Scientist: The target is a protease inhibitor I9 family protein from a Chloroflexota bacterium, possibly one domain of it: MEILDELRVRLEKNPSATVNLIVRTQDDPRNHAAHLESRGITIRHTYSLISGIAIQAAASDALALAREPWVISMEEDKVVHTL

The starting binder is a nanobody, numbered sequentially rather than by an antibody scheme: QVQLVESGGGLVQAGDSLRLSCAASGRTSSIRLMAWFRQAPGKEREFVAAIYLRYGDTYYADSVRGRFTISKDNAKNTVNLRMNSLKSEDTAIYYCAALLGLVDSVSDLGRAEYYWGQGTQVTVSS

A model of the two together, with the target as the first chain:
């Protein structure tokens, strides 16, 4: 599983913080929607282009996902605000 | 806030190879995809190739698959298009394009709202 060291450290330091991430999956990300929802993780969007899913989760829940065999990588989803 | 400058266009003969380059400046850390499009006279601009910059995933239009290769040079914020086995049908203005967001699927790559370069002419004579 691939994650930038800076992001991993931030998640570890702030386990209750809400984070927005893109998670890349080994297979179709829609296969994992039920798993994510059962953990209370919000699914924001799915991308077949990159085999990925945009989530909103507590940092501790995101770190737990990093141990799942179907998770290839995690990166921060830097969303630009619109009013 | 993203500026793109294409180079490497020119006049070549059918069967030749050519390498286009695109240099990005401005908010380059926010760019998620870079792409090449082309526009032949009297036709609409069409998608050619794209690369997802973080992980290097590549995507190609069917008309160029196997002949064209998109690649990135992370050290220089540059994306290249190597065009092999050029045909007269490849004659067009080639545009570099950058996307700060993502699209859902490959079929959406042609419809996204890109930042555009100014284009470089490629002319393939037979």
């Amino acid at each position: 599983m691939e994650i930038l060291d800076e992001l991993r450290v931030r998640l570890e330091k702030n386990p209750s913080a809400t984070v927005n991430l893109i998670v890349r999956t080994q297979d179709d990300p829609r296969n994992h929607a039920a798993h994510l929802e059962s953990r209370g993780i919000t699914i924001r969007h799915t991308y077949s282009l990159i085999s990925g899913i945009a989530i909103q989760a507590a940092a501790s829940d995101a770190l737990a996902l990093a141990r799942e065999p179907w998770v290839i990588s995690m990166e921060e989803d830097k969303v630009v605000h619109t009013l | 806030q993203v500026q793109l400058v294409e180079s490497g266009g020119g006049l070549v003969q059918a069967g030749d190879s050519l390498r286009l380059s695109c240099a990005a400046s401005g908010r380059t850390s926010s760019i998620r995809l870079m792409a090449w499009f082309r526009q032949a006279p009297g036709k609409e601009r069409e998608f050619v190739a794209a690369i997802y910059l973080r992980y290097g995933d590549t995507y190609y239009a069917d008309s160029v698959r196997g002949r064209f290769t998109i690649s990135k040079d992370n050290a220089k914020n540059t994306v290249n298009l190597r065009m092999n086995s050029l045909k007269s049908e490849d004659t067009a203005i080639y545009y570099c394009a950058a996307l700060l967001g993502l699209v859902d699927s490959v079929s959406d790559l042609g419809r996204a709202e890109y930042y555009w370069g100014q284009g470089t002419q490629v002319t393939v004579s037979s």

Where do they meet?

Colleague: On a patch of strands and loops. The nanobody's CDR3 lies against the target's hydrophobic Y47, L49 and I50, while CDR2 also reaches the charged R24 and E75. All structures and binding effects here are computed, not measured, and may be mistaken.

Scientist: What do V103F and D104L do in CDR3?

Colleague: They are predicted to impair binding severely. V103 only grazes the target, but D104 hydrogen-bonds through its backbone to target S48 and L49. Two larger hydrophobic side chains may disturb that pairing, though the variant has no reliable pose to show it.

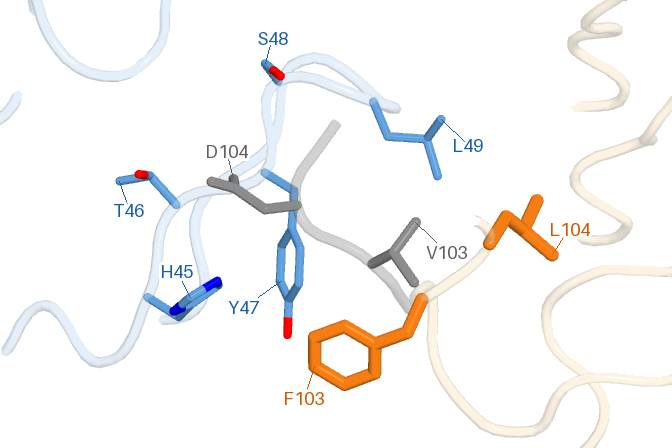
D104L and V103F laid onto the earlier pose near target Y47, S48 and L49, with old side chains gray, new ones orange and target residues blue. Here and below, any dashes link polar atoms that lie close in one sampled model; the description keeps to bonds found in a majority of the models.

Scientist: And R32K in CDR1 with Y52F in CDR2?

Colleague: That variant scores far below the start, and its placement is uncertain. R32 originally forms a salt bridge with target D77, while Y52 rests on target I50 and hydrogen-bonds to E75. Phenylalanine's lack of a hydroxyl is a plausible cost, but neither swap is isolated.

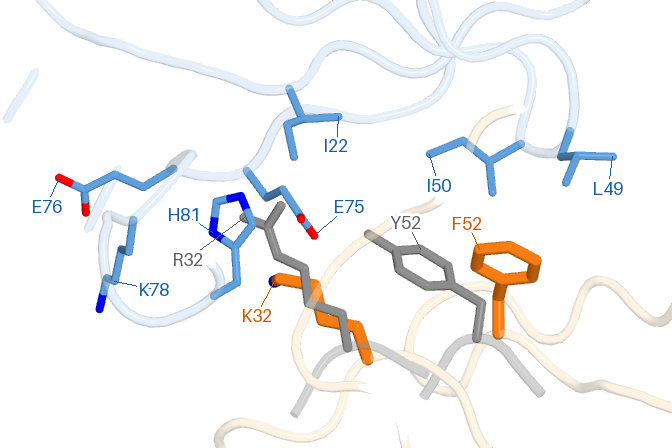
R32K and Y52F beside target I50, E75 and E76.

Scientist: How about Y59D in CDR2 with L102F in CDR3?

Colleague: The pair is computed to be strongly unfavorable. Y59 covers target L49 and hydrogen-bonds to its backbone, and L102 sits against target Y47 and I50. The new contacts are unclear, but a short, charged aspartate seems a poor neighbor for leucine.

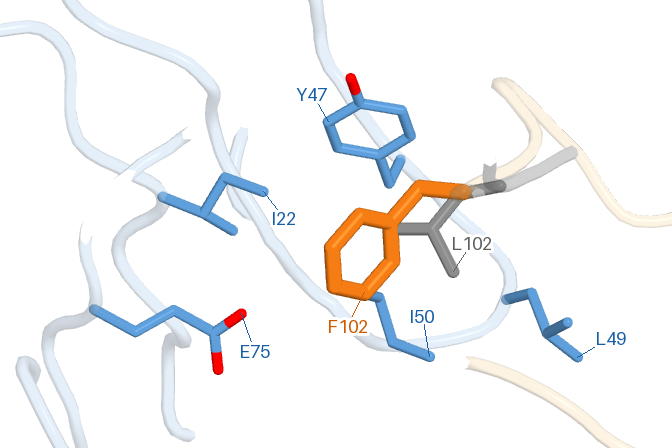
L102F among target I22, Y47, L49 and I50.

Scientist: What about R54F in CDR2, plus D104T and S105Y in CDR3?

Colleague: It scores below the start, without a dependable pose. Phenylalanine cannot keep R54's salt bridge to target E75. The other swaps add branching and bulk beside target S48 and L49, which could also contribute.

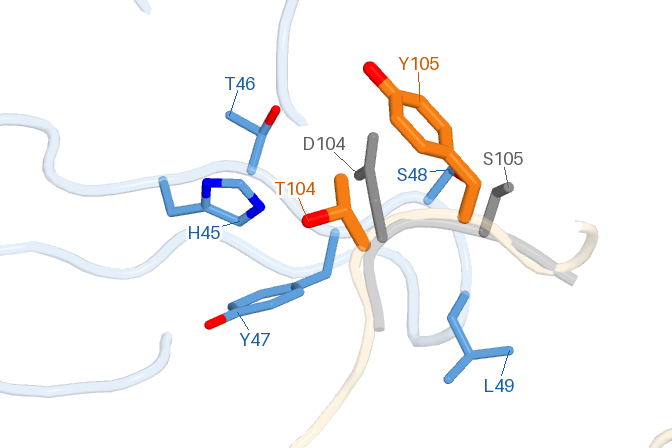
D104T and S105Y overlaid on the earlier pose near target H45, S48 and L49.

Scientist: And R32V with L102S?

Colleague: Together they are predicted to impair binding greatly. Valine cannot replace the salt bridge to target D77, and serine offers target Y47 and I50 little hydrophobic surface. Either loss might matter, since no clear bound arrangement emerges.

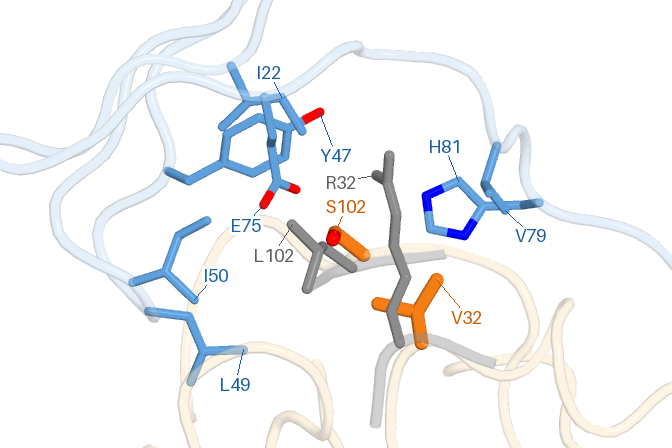
L102S and R32V with target Y47, I50, E75 and V79.

Scientist: What happens with Y52H and L102Q?

Colleague: They are computed to be unfavorable. Both original residues lean on target I50, and more polar replacements probably suit it less well, although their positions remain uncertain.

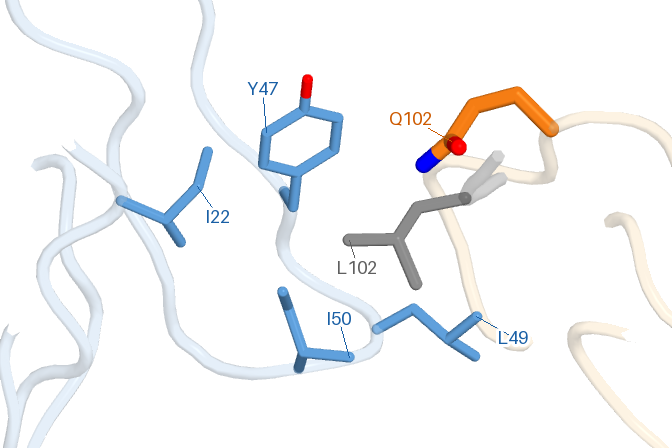
L102Q near target I22, Y47 and I50.

Scientist: Suppose L102F comes with V103L?

Colleague: The variant scores far below the start and cannot be placed reliably. Both positions stay hydrophobic beside target Y47, so the old contacts don't explain the drop. Enlarging two neighbors at once may crowd the loop.

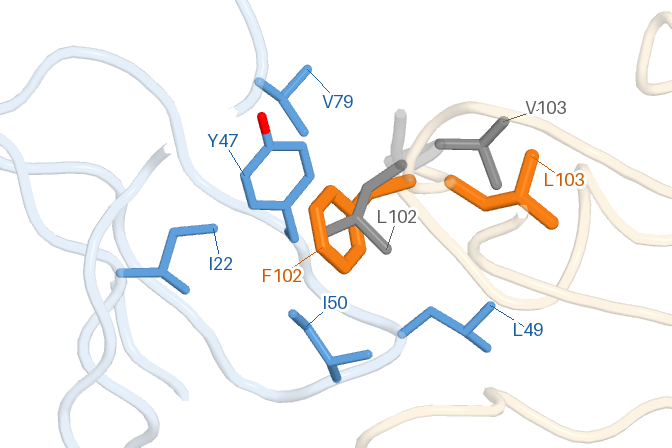
L102F and V103L beside target Y47, L49 and I50.

Scientist: What of R54E, D57S and S105H?

Colleague: These are computed to be highly unfavorable. Two CDR2 salt bridges become impossible, R54 to target E75 and D57 to target R24, and the new glutamate may repel E75. With no trustworthy pose, the histidine's share is unknown.

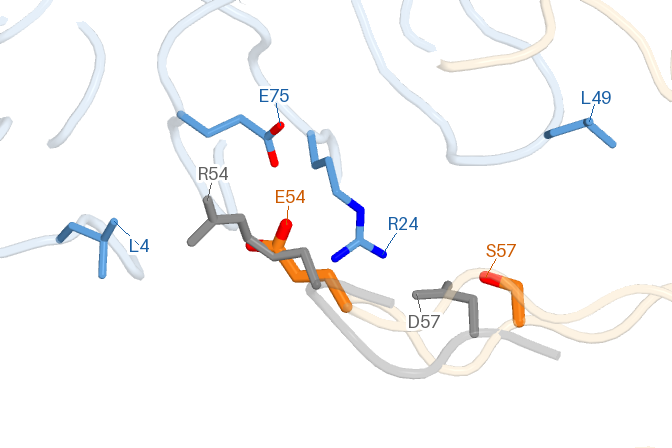
R54E and D57S with target R24 and E75.

Scientist: And R54F with Y55V?

Colleague: They are predicted to impair binding, so the start remains the working design. R54's charge goes, as does Y55's ring, which lies against target E2, R24 and S73 and hydrogen-bonds to S73. Either could be the cost, as the new geometry is unresolved.

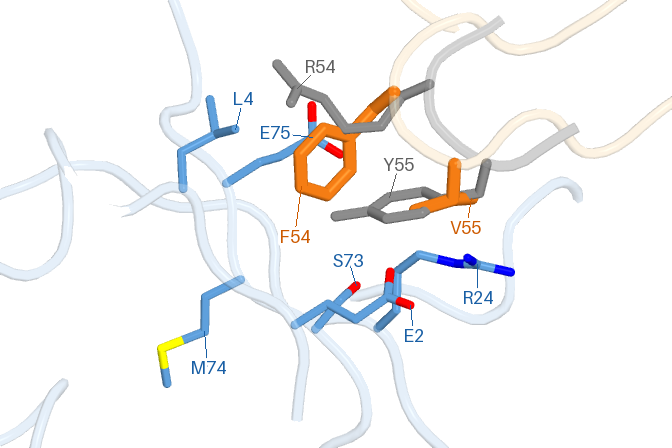
R54F and Y55V near target E2, R24, S73 and E75.

Scientist: How does Y59W fare with L102F?

Colleague: It scores above the start and becomes the working design. W59 gives up tyrosine's hydrogen bond but covers target I50 as well as L49. F102 keeps target Y47 and I50 and reaches I22. Binder Y52 also gains packing against target R24, and binder R54 against target L4. The larger rings seem to fill the hydrophobic patch better. Still, L102F appears in two much poorer variants, so its partner swap matters.

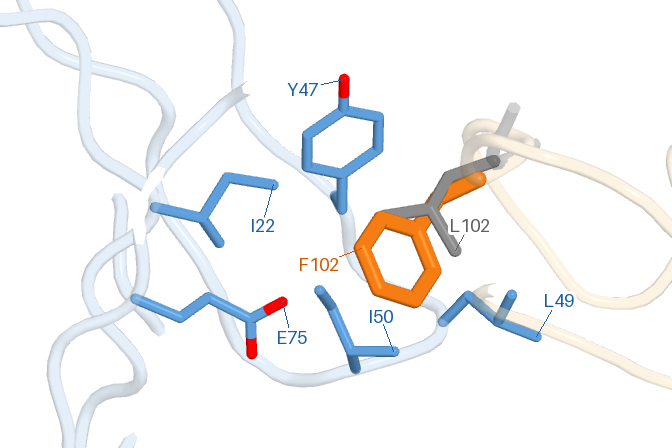
L102F amid target I22, Y47, L49 and I50.

Scientist: From there, what do F102L and L109A do?

Colleague: They are predicted to impair binding sharply, leaving no credible pose. Returning to leucine removes the ring that reaches target I22, and alanine shortens a CDR3 side chain resting on target L49. Thinner hydrophobic coverage is a likely reason.

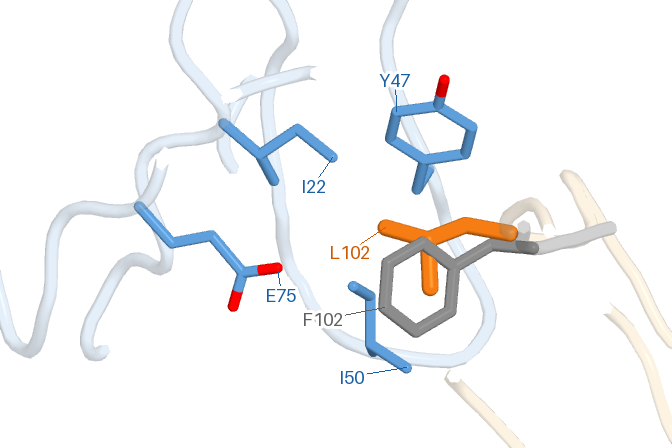
F102L beside target I22, Y47 and I50.

Scientist: And D104H with V106Y, both in CDR3?

Colleague: That scores far below the working design. There, D104 touches and hydrogen-bonds to target H45 in addition to its backbone pairing, while V106 just brushes target L49. Two rings may fit badly here, but their placement is uncertain.

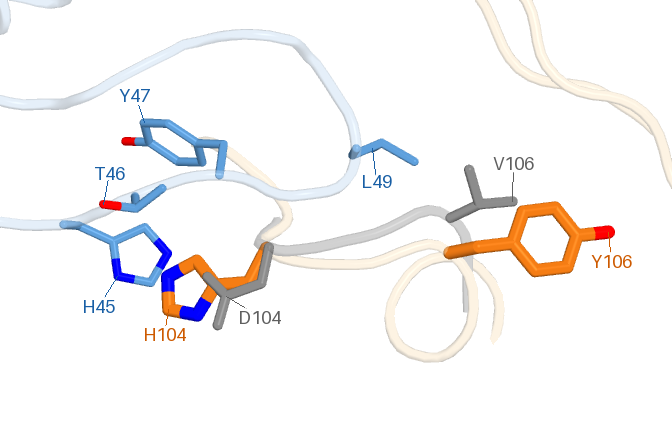
D104H and V106Y near target H45, Y47 and L49.

Scientist: What about R32K with V103P?

Colleague: The pair is computed to be favorable, and both swaps carry forward. R32 by now has a salt bridge to target E75 and a hydrogen bond to the E76 backbone. Lysine keeps both and adds packing against E75. P103 settles onto target L49, which valine only grazes, and binder V106 closes in on L49 too. Proline may steady the loop, though neither swap can take sole credit.

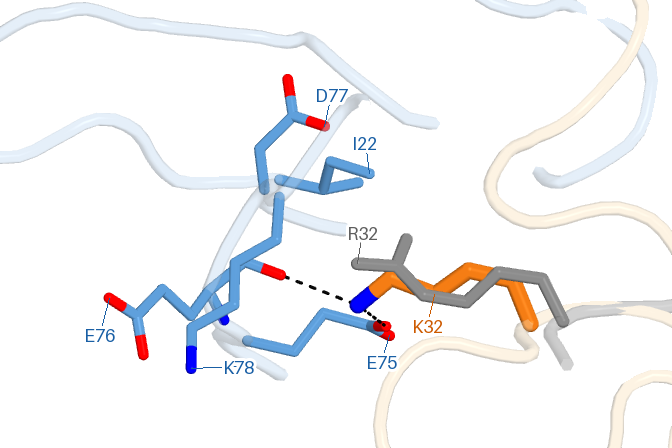
R32K with target E75, E76 and D77.

Scientist: How do D104G and S105V compare?

Colleague: They score far below the working design. G104 retains the backbone bonds to target S48 and L49 but loses target H45, and V105 makes as little contact as serine does. Binder L100 also loses its packing against target V80. Flexible glycine followed by branched valine may favor a different loop shape.

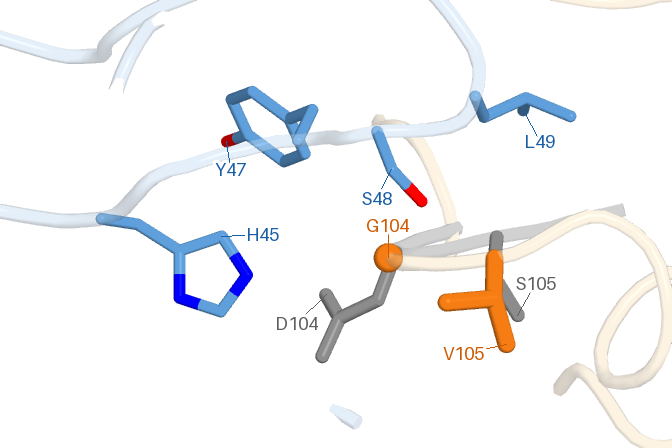
D104G and S105V beside target H45, S48 and L49.

Scientist: And W59R with D104R?

Colleague: They are predicted to impair binding heavily, and the complex is poorly defined. A charged chain replaces the ring over target L49 and I50, while the charge beside target H45 reverses. Both are plausible mismatches.

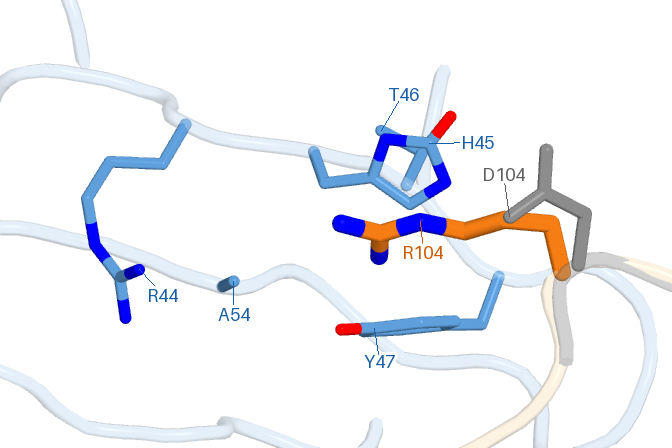
D104R superimposed on the earlier pose near target R44, H45 and Y47.

Scientist: What comes of Y55H, D104E and S105G?

Colleague: They are predicted to improve binding, and all three are kept. H55 only skims target E2, R24 and S73, where tyrosine makes firm contact, while binder R54 gains a salt bridge to E2. E104 preserves the backbone bonds but loses target H45, so that contact looks dispensable. G105, like serine, hardly meets the target. The new salt bridge may outweigh the losses, but the individual contributions can't be separated.

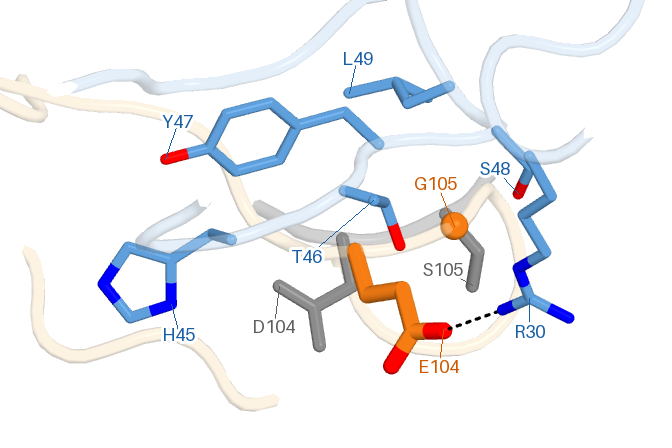
D104E and S105G with target R30, H45, S48 and L49.

Scientist: Which design is best overall?

Colleague: That last variant, which scores far above the start and has a confidently predicted interface. It carries R32K, Y55H, Y59W, L102F, V103P, D104E and S105G: QVQLVESGGGLVQAGDSLRLSCAASGRTSSIKLMAWFRQAPGKEREFVAAIYLRHGDTWYADSVRGRFTISKDNAKNTVNLRMNSLKSEDTAIYYCAALLGFPEGVSDLGRAEYYWGQGTQVTVSS

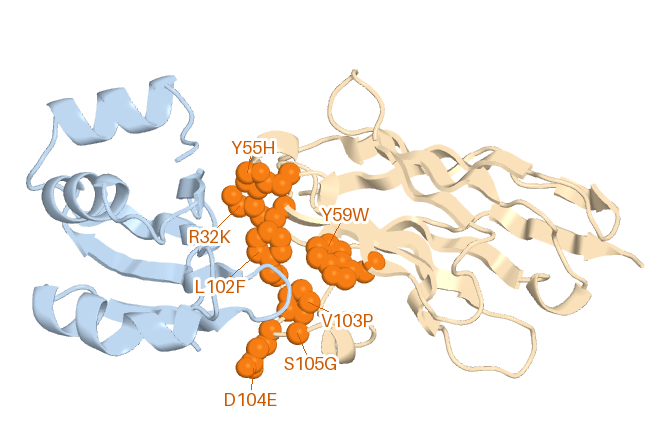
The final complex, with the target pale blue, the binder pale orange and side chains that differ from the start as orange spheres.

Scientist: So what does this target want from a binder?

Colleague: The predictions favor broad hydrophobic coverage of target I22, Y47, L49 and I50. Binder W59 and F102 supply aromatic rings together, P103, V106 and L109 gather around target L49, and binder L100 meets target V79.

Beside that patch, they favor complementary polar groups: binder K32 and Y52 for target E75, positive R54 for target E2, and negative D57 for target R24. Binder position 104 pairs its backbone with target S48 and L49 and is acidic in every working design, though the backbone bonds alone don't ensure a good result.

The predictions disfavor variants that put polar or charged residues at binder 59 or 102, remove the salt-bridging charges, or add bulky rings along 103 to 106. Since every swap comes with others, these are lessons about combinations rather than rules for single residues.